Biochemist: The target is a bacterial peroxidase, with this sequence: MLEPRLAALLDYARKLTTSPSSCRREDVQSLRDAGATDSEIHALVQVAAYFNYINRVADALGVDAEPEHE

The starting design is an 86-residue minibinder: NNSSSEEDFAIRTVIAALVLTAIMENPENDPEVPEDALDEAEEIAEALGSEKAKKFVAALKEEFEKNPHLGPPEALFRMGLINAKV

Folding the sequences together gives this model.
């Protein structure tokens, strides 16, 4: 059903955010068993990685846009 | 109760993934495909009660109205910029 698939995708999104190094191949199979497609799983991993990448680039380059002088 | 920025981020991540999936499965670049995906995303944001996710979906709807034929890499890029502003 739609609810189990979304619940599983949310669980994995939380894991990708808080503990990415603990992700396992069994996690992907659990998503499939809950009804997520391989396209959805791939997209979820891509989005999670990209959003974290952008945040890290911003942090590393010193986003000091808070001070306004103009 | 209104405190979990990690939960809001996870919700937006799933929403973006569902939209990206729809675009990846849309080889003919039909603008109705992302529109339908965003309607579903709006329902998810409403059902989960996330104000940040609702704002995210609204911003995505505006972006994809202006750019209805984005491919997957461009869509991912723009969604990442919008997510950073929410």

All structures here are models, and the effects on binding are predicted from them, not measured.

Is T21Q/N83L in the binder predicted to strengthen or weaken the complex?

Structural biologist: It does neither, so the starting design remains the incumbent, the best so far. On binder helix 1, glutamine lies against target S39 and E40 just as threonine does. On helix 4, leucine takes over asparagine's contact with target F51. Binder A17 also picks up target V47, but both mutated positions keep their partners.

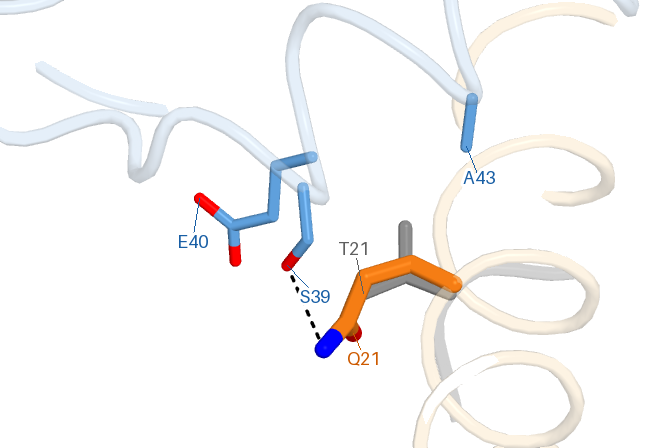
T21Q beside target S39, E40 and A43, with the old side chain gray, the new one orange and target residues blue. Here and below, any dashes link polar atoms that lie close in one sampled model; some don't hold up in repeat predictions, and the text doesn't count them.

Biochemist: Which bin does L20Y/E25L fall into: stronger binder, weaker binder, or no change?

Structural biologist: No predicted change. On helix 1, Y20 keeps leucine's contact with target A43, reaches V47 and hydrogen-bonds to Q46. Binder L25, however, cannot make glutamate's hydrogen bond to target S39 and only grazes it. Gain and loss may cancel, or both may be unimportant.

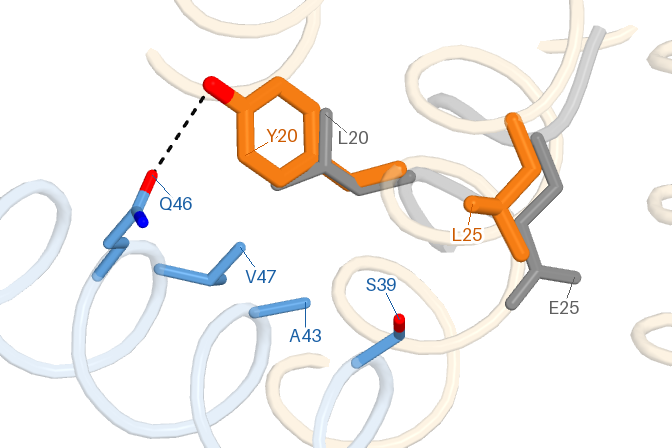
L20Y/E25L with target S39, A43, Q46 and V47.

Biochemist: In the model, does E7D/F77L tighten or loosen the complex?

Structural biologist: Neither. Aspartate on helix 1 is shorter than glutamate but keeps the negative charge and the salt bridge to target R14. Position 77, on helix 4, only skims target Y50 with either side chain.

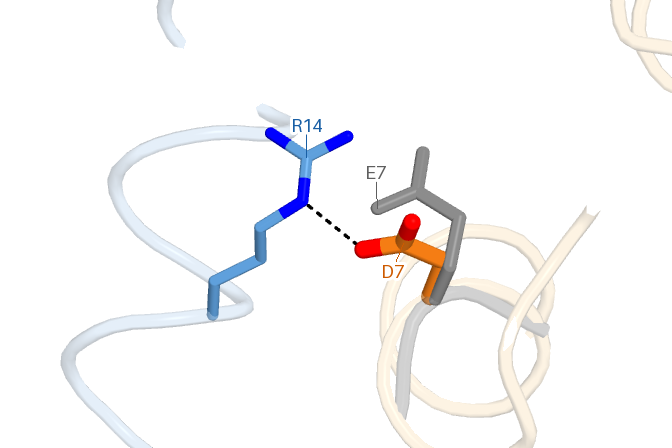
E7D next to target R14.

Biochemist: Is the predicted effect of A17Y on affinity positive, negative, or null?

Structural biologist: Negative, and strongly so. Binder A17 sits midway along helix 1, its methyl group against target A43 and L44. Tyrosine additionally reaches target L9 and E40, hydrogen-bonding to the latter, but its neighbours pay: binder V14 loses target L9, A16 loses target V47, and L18 trades target E40 for L6. I infer that the ring is too bulky for the helix to seat well.

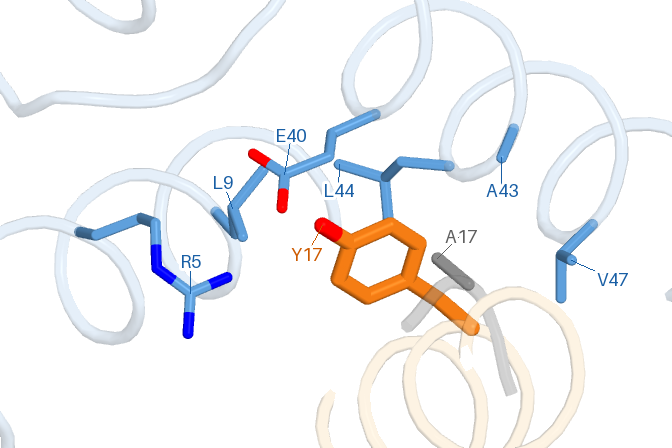
A17Y among target R5, L9, E40, A43, L44 and V47.

Biochemist: With A10F/F56K, does the binder become less sticky toward the target?

Structural biologist: No, it is predicted to be about equally sticky. On helix 1, alanine only brushes target L10, A13 and R14, whereas phenylalanine rests against A13, R14 and T17. On helix 3, lysine gives up the contact that F56 makes with target F51. One change could be masking the other.

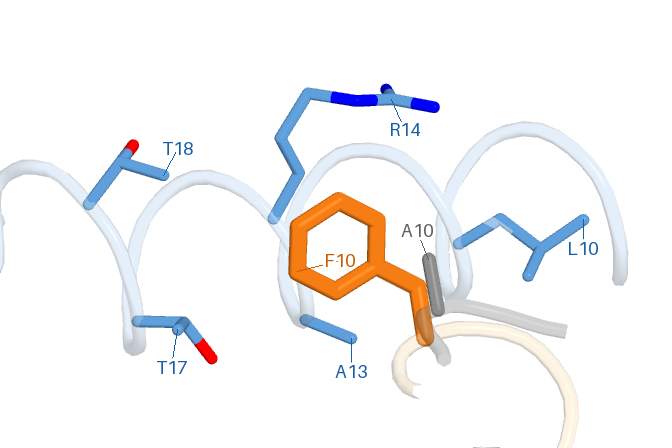
A10F with target L10, A13, R14, T17 and T18.

Biochemist: Does binding get worse or better with A17I?

Structural biologist: Worse, by the prediction. Isoleucine adds target E40 and V47 to alanine's partners, A43 and L44, while binder T13 loses target A48 and binder L18 again trades target E40 for L6. Even a purely hydrophobic enlargement seems to crowd this part of helix 1.

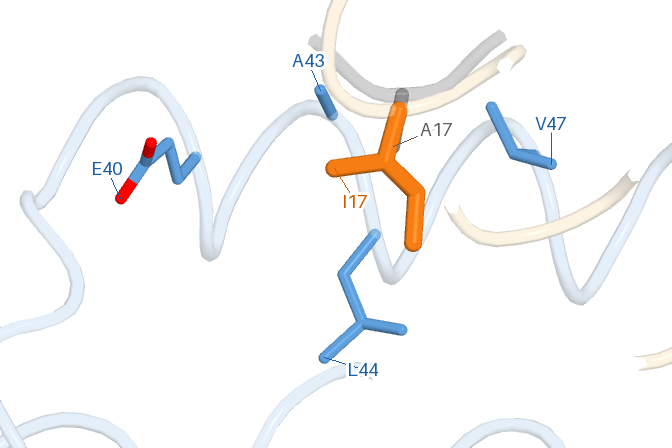
A17I facing target E40, A43, L44 and V47.

Biochemist: Does A84L strengthen or weaken the modelled complex?

Structural biologist: It strengthens it, and this variant becomes the incumbent. Alanine at this position on helix 4 has no lasting contact with the target, whereas leucine reaches target I54, N55 and A65. The longer nonpolar side chain probably covers surface that alanine leaves exposed, and it displaces no other contact. A84L is carried forward.

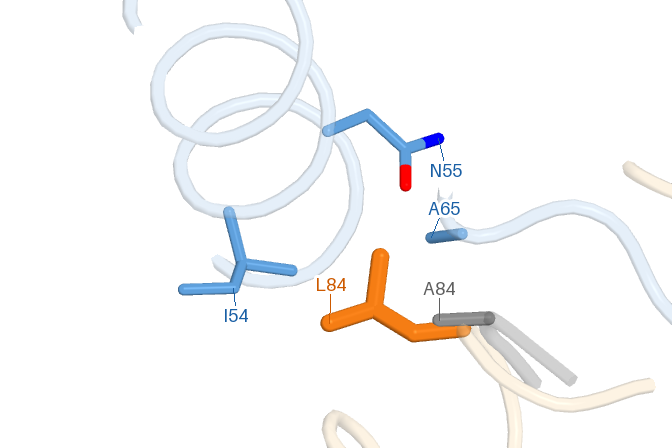
A84L with target I54, N55 and A65.

Biochemist: On that background, is E7A/I11V a stronger binder, a weaker binder, or no change?

Structural biologist: No change is predicted. Alanine removes the salt bridge from helix 1 to target R14, and valine keeps isoleucine's contact with target L10. The salt bridge appears dispensable, perhaps because water competes well for both charges.

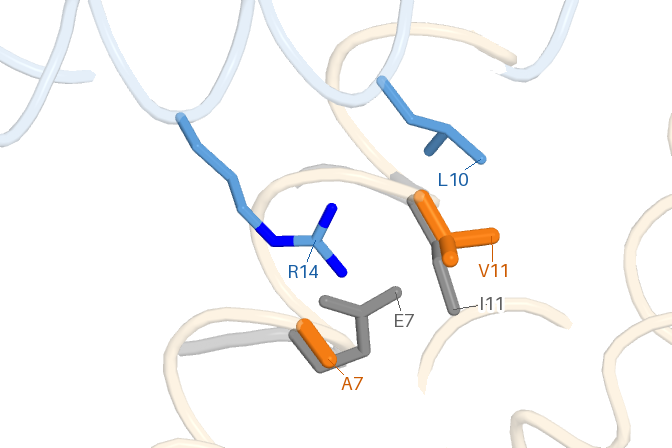
E7A/I11V beside target L10 and R14.

Biochemist: Does A47K tighten or loosen the complex?

Structural biologist: Neither; the modelled complex holds about as well. Alanine here on helix 2 makes no consistent contact, and lysine just reaches target M1. So glancing an encounter presumably buries little surface.

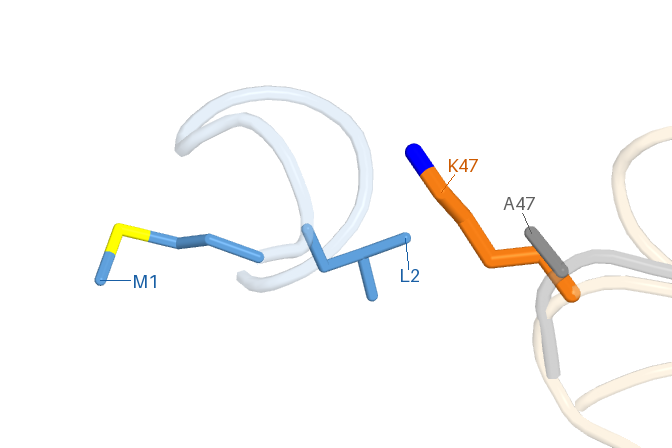
A47K near target M1 and L2.

Biochemist: Is the effect of F77R on computed affinity positive, negative, or null?

Structural biologist: Null. Arginine, like phenylalanine, only skims target Y50. With aromatic, aliphatic and charged side chains all tolerated, this helix 4 position looks peripheral.

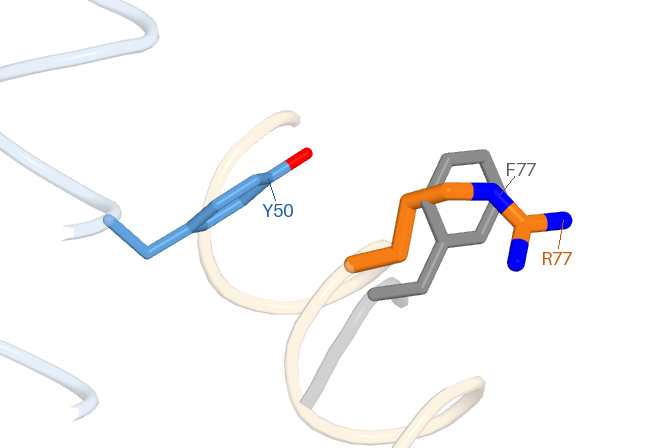
F77R beside target Y50.

Biochemist: Does A10V/F77W make the binder less sticky?

Structural biologist: No, about equally sticky in the model. Valine firms up alanine's light contacts with target L10, A13 and R14, and tryptophan lies more fully against target Y50 than phenylalanine does. Meanwhile binder I11 loses target L10 and binder M79 loses target F51, so the packing may simply be redistributed.

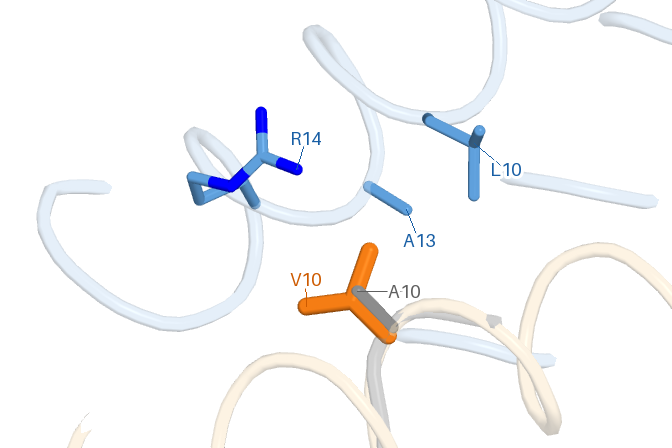
A10V with target L10, A13 and R14.

Biochemist: Is binding expected to get worse or better with A17F/E25S?

Structural biologist: Worse, most likely. Phenylalanine extends beyond target A43 and L44 to L9 and E40 and, as with tyrosine, binder V14 and A16 lose target L9 and V47 respectively. Serine also forfeits glutamate's hydrogen bond to target S39. Crowding at binder position 17 fits the earlier variants, though this pair cannot apportion the blame.

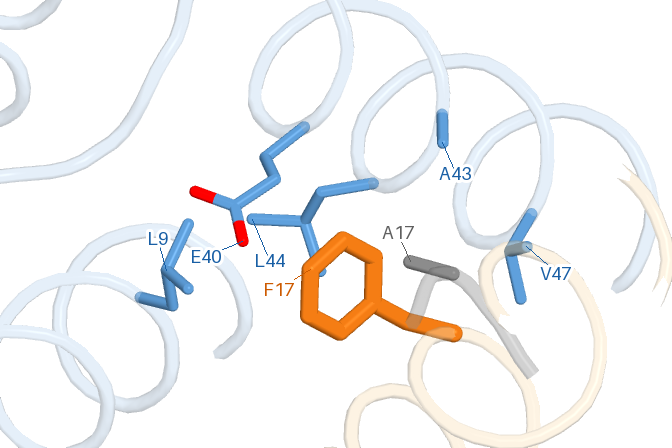
A17F among target L9, E40, A43, L44 and V47.

Biochemist: Does A16V/A17V strengthen or weaken the complex?

Structural biologist: It is predicted to weaken it greatly. Binder position 16 still meets target V47 and F51, and position 17 adds target E40 and V47. Farther along helix 1, though, L18 loses target E40 and L20 loses target A43. Adjacent valines, branched close to the backbone, may fit poorly here, and valine favors a helix less than alanine does. Neither mutation is tested separately.

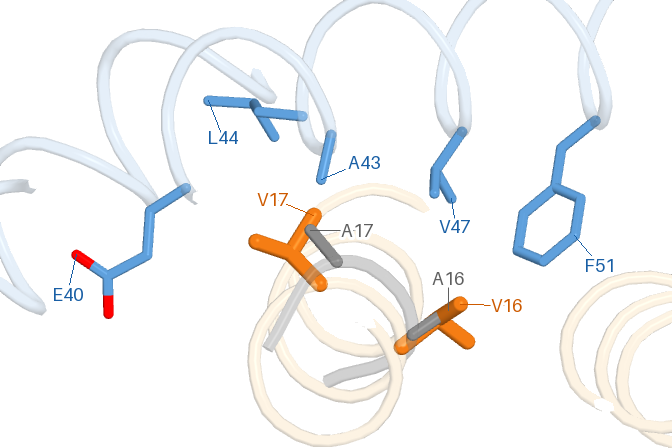
A16V/A17V with target E40, A43, L44, V47 and F51.

Biochemist: How would you sort L18M: stronger binder, weaker binder, or no change?

Structural biologist: No change, according to the model. Leucine on helix 1 leans on target E40, while the more flexible methionine lightly touches R5, L6, L9 and E40 without settling on any. Binder L48 also loses target L2, at no evident net cost.

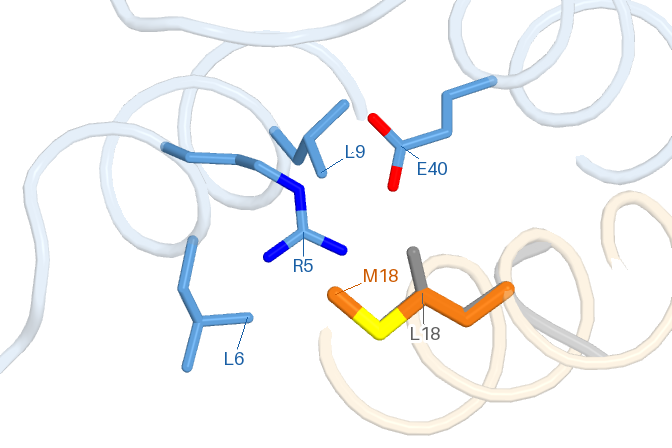
L18M near target R5, L6, L9 and E40.

Biochemist: In the model, is the complex tighter or looser with L76I?

Structural biologist: Neither. Isoleucine on helix 4 keeps leucine's contacts with target V47 and Y50 and adds Q46. The two side chains are alike in size and greasiness, and this site seems to accept either shape.

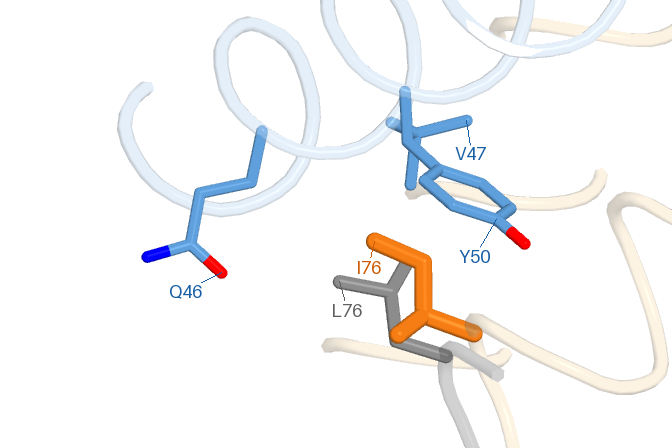
L76I against target Q46, V47 and Y50.

Biochemist: Does A16P have a positive, negative, or null effect on predicted affinity?

Structural biologist: Negative. Proline still meets target V47 and F51, as alanine does, but binder F9 loses target F51 and N52, and binder M79 loses F51 too. Proline lacks the backbone hydrogen that a helical hydrogen bond needs, so it may distort helix 1 and unsettle the packing around that ring.

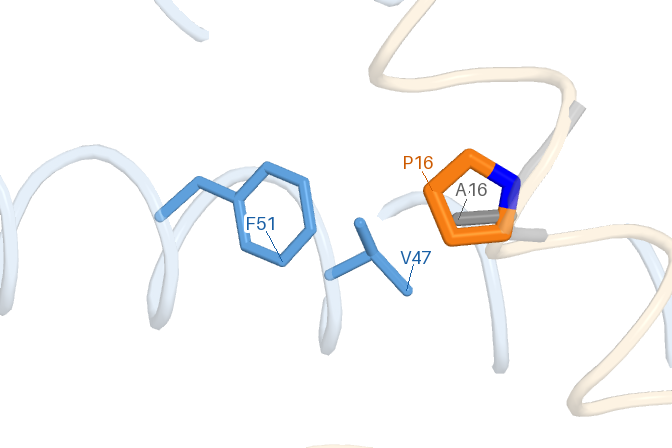
A16P with target V47 and F51.

Biochemist: With T13I/F77R, does the binder become less sticky?

Structural biologist: No, it is predicted to become stickier, and both mutations join A84L in the new incumbent. In the previous one, T13 on helix 1 touches target A13 and A48; isoleucine keeps both and adds V47. Position 77 still only skims target Y50. Since F77R alone changes little on the same background, T13I is the likely source of the gain. Replacing a hydroxyl with hydrocarbon plausibly suits these nonpolar surroundings.

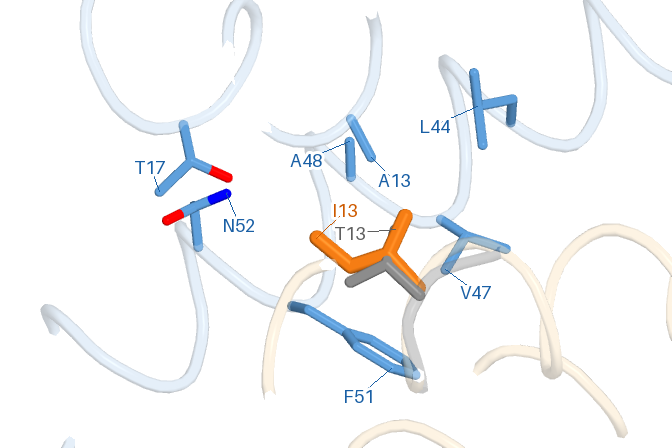
T13I among target A13, T17, L44, V47, A48, F51 and N52.

Biochemist: Does predicted binding get worse or better with M79H?

Structural biologist: Much worse. Methionine on helix 4 lies against target F51, whereas histidine finds no stable partner, and the binder shifts on the target. Binder L76 loses target V47 and Y50, and binder N83 loses target F51, although helix 1 picks up some contacts. A rigid, polar ring apparently cannot replace the pliable nonpolar chain that helps hold helix 4 in place.

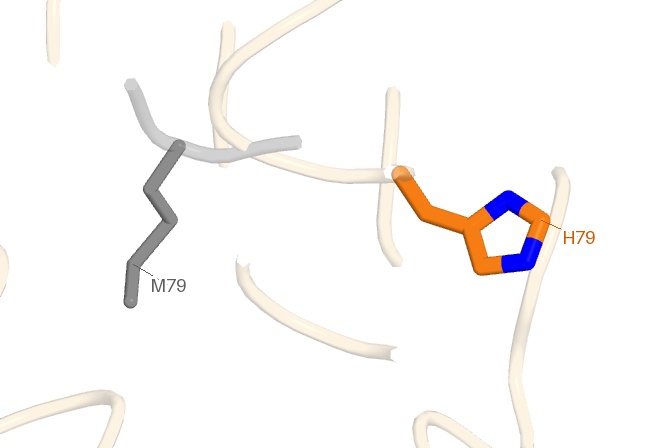
M79H, with the old binder laid onto the new pose and no target residue close enough to draw.

Biochemist: Does N83A/L84A strengthen or weaken the modelled complex?

Structural biologist: It weakens it. On helix 4, A83 retains asparagine's contact with target F51, but A84 only grazes target I54 and N55, where leucine covers both and A58 as well. That mirrors the gain from A84L alone and points to the missing leucine, though N83A may contribute.

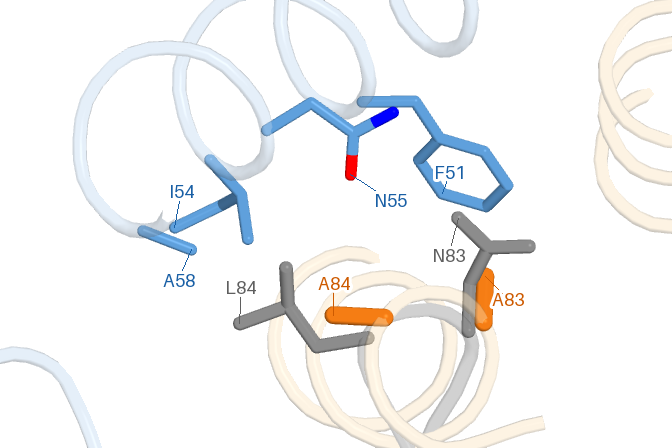
N83A/L84A with target F51, I54, N55 and A58.

Biochemist: Which design comes out best overall?

Structural biologist: The incumbent carrying T13I/F77R/A84L. It is predicted to bind far better than the starting design, and its interface is modelled with confidence. Its sequence is: NNSSSEEDFAIRIVIAALVLTAIMENPENDPEVPEDALDEAEEIAEALGSEKAKKFVAALKEEFEKNPHLGPPEALRRMGLINLKV

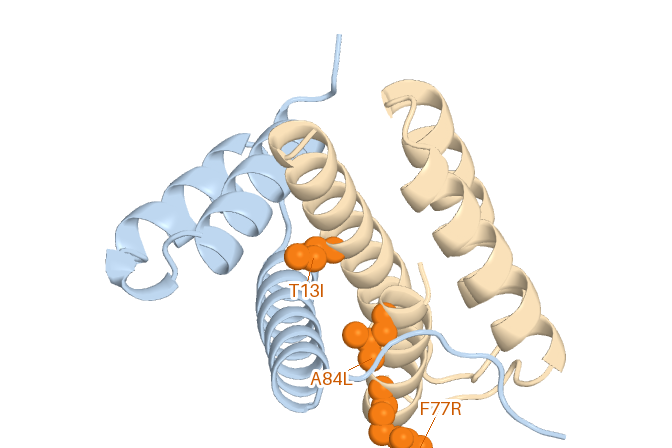
The final complex, with the target pale blue, the binder pale orange and the side chains of T13I/F77R/A84L as orange spheres.

Biochemist: So what does this target want from a binder?

Structural biologist: The predictions favor a largely nonpolar face on binder helices 1 and 4, built around target V47 and F51. On helix 1, that means isoleucine at 13, against target A13, V47 and A48, and small alanines at 16 and 17, where there seems to be little room. On helix 4, they favor leucine or isoleucine at 76 for target V47 and Y50, methionine at 79 for target F51, and leucine at 84 to reach target I54, N55 and A58. Binder F9 and V14 also sit in the interface, though alternatives there are untested.

Binder positions 7, 47 and 77 appear permissive, and neither the salt bridge to target R14 nor the hydrogen bond to target S39 looks essential. The predictions argue against enlarging binder A17, putting proline at 16 or histidine at 79, and trimming L84 back to alanine. They favor added bulk where it reaches open nonpolar surface and leaves the neighbouring contacts in place.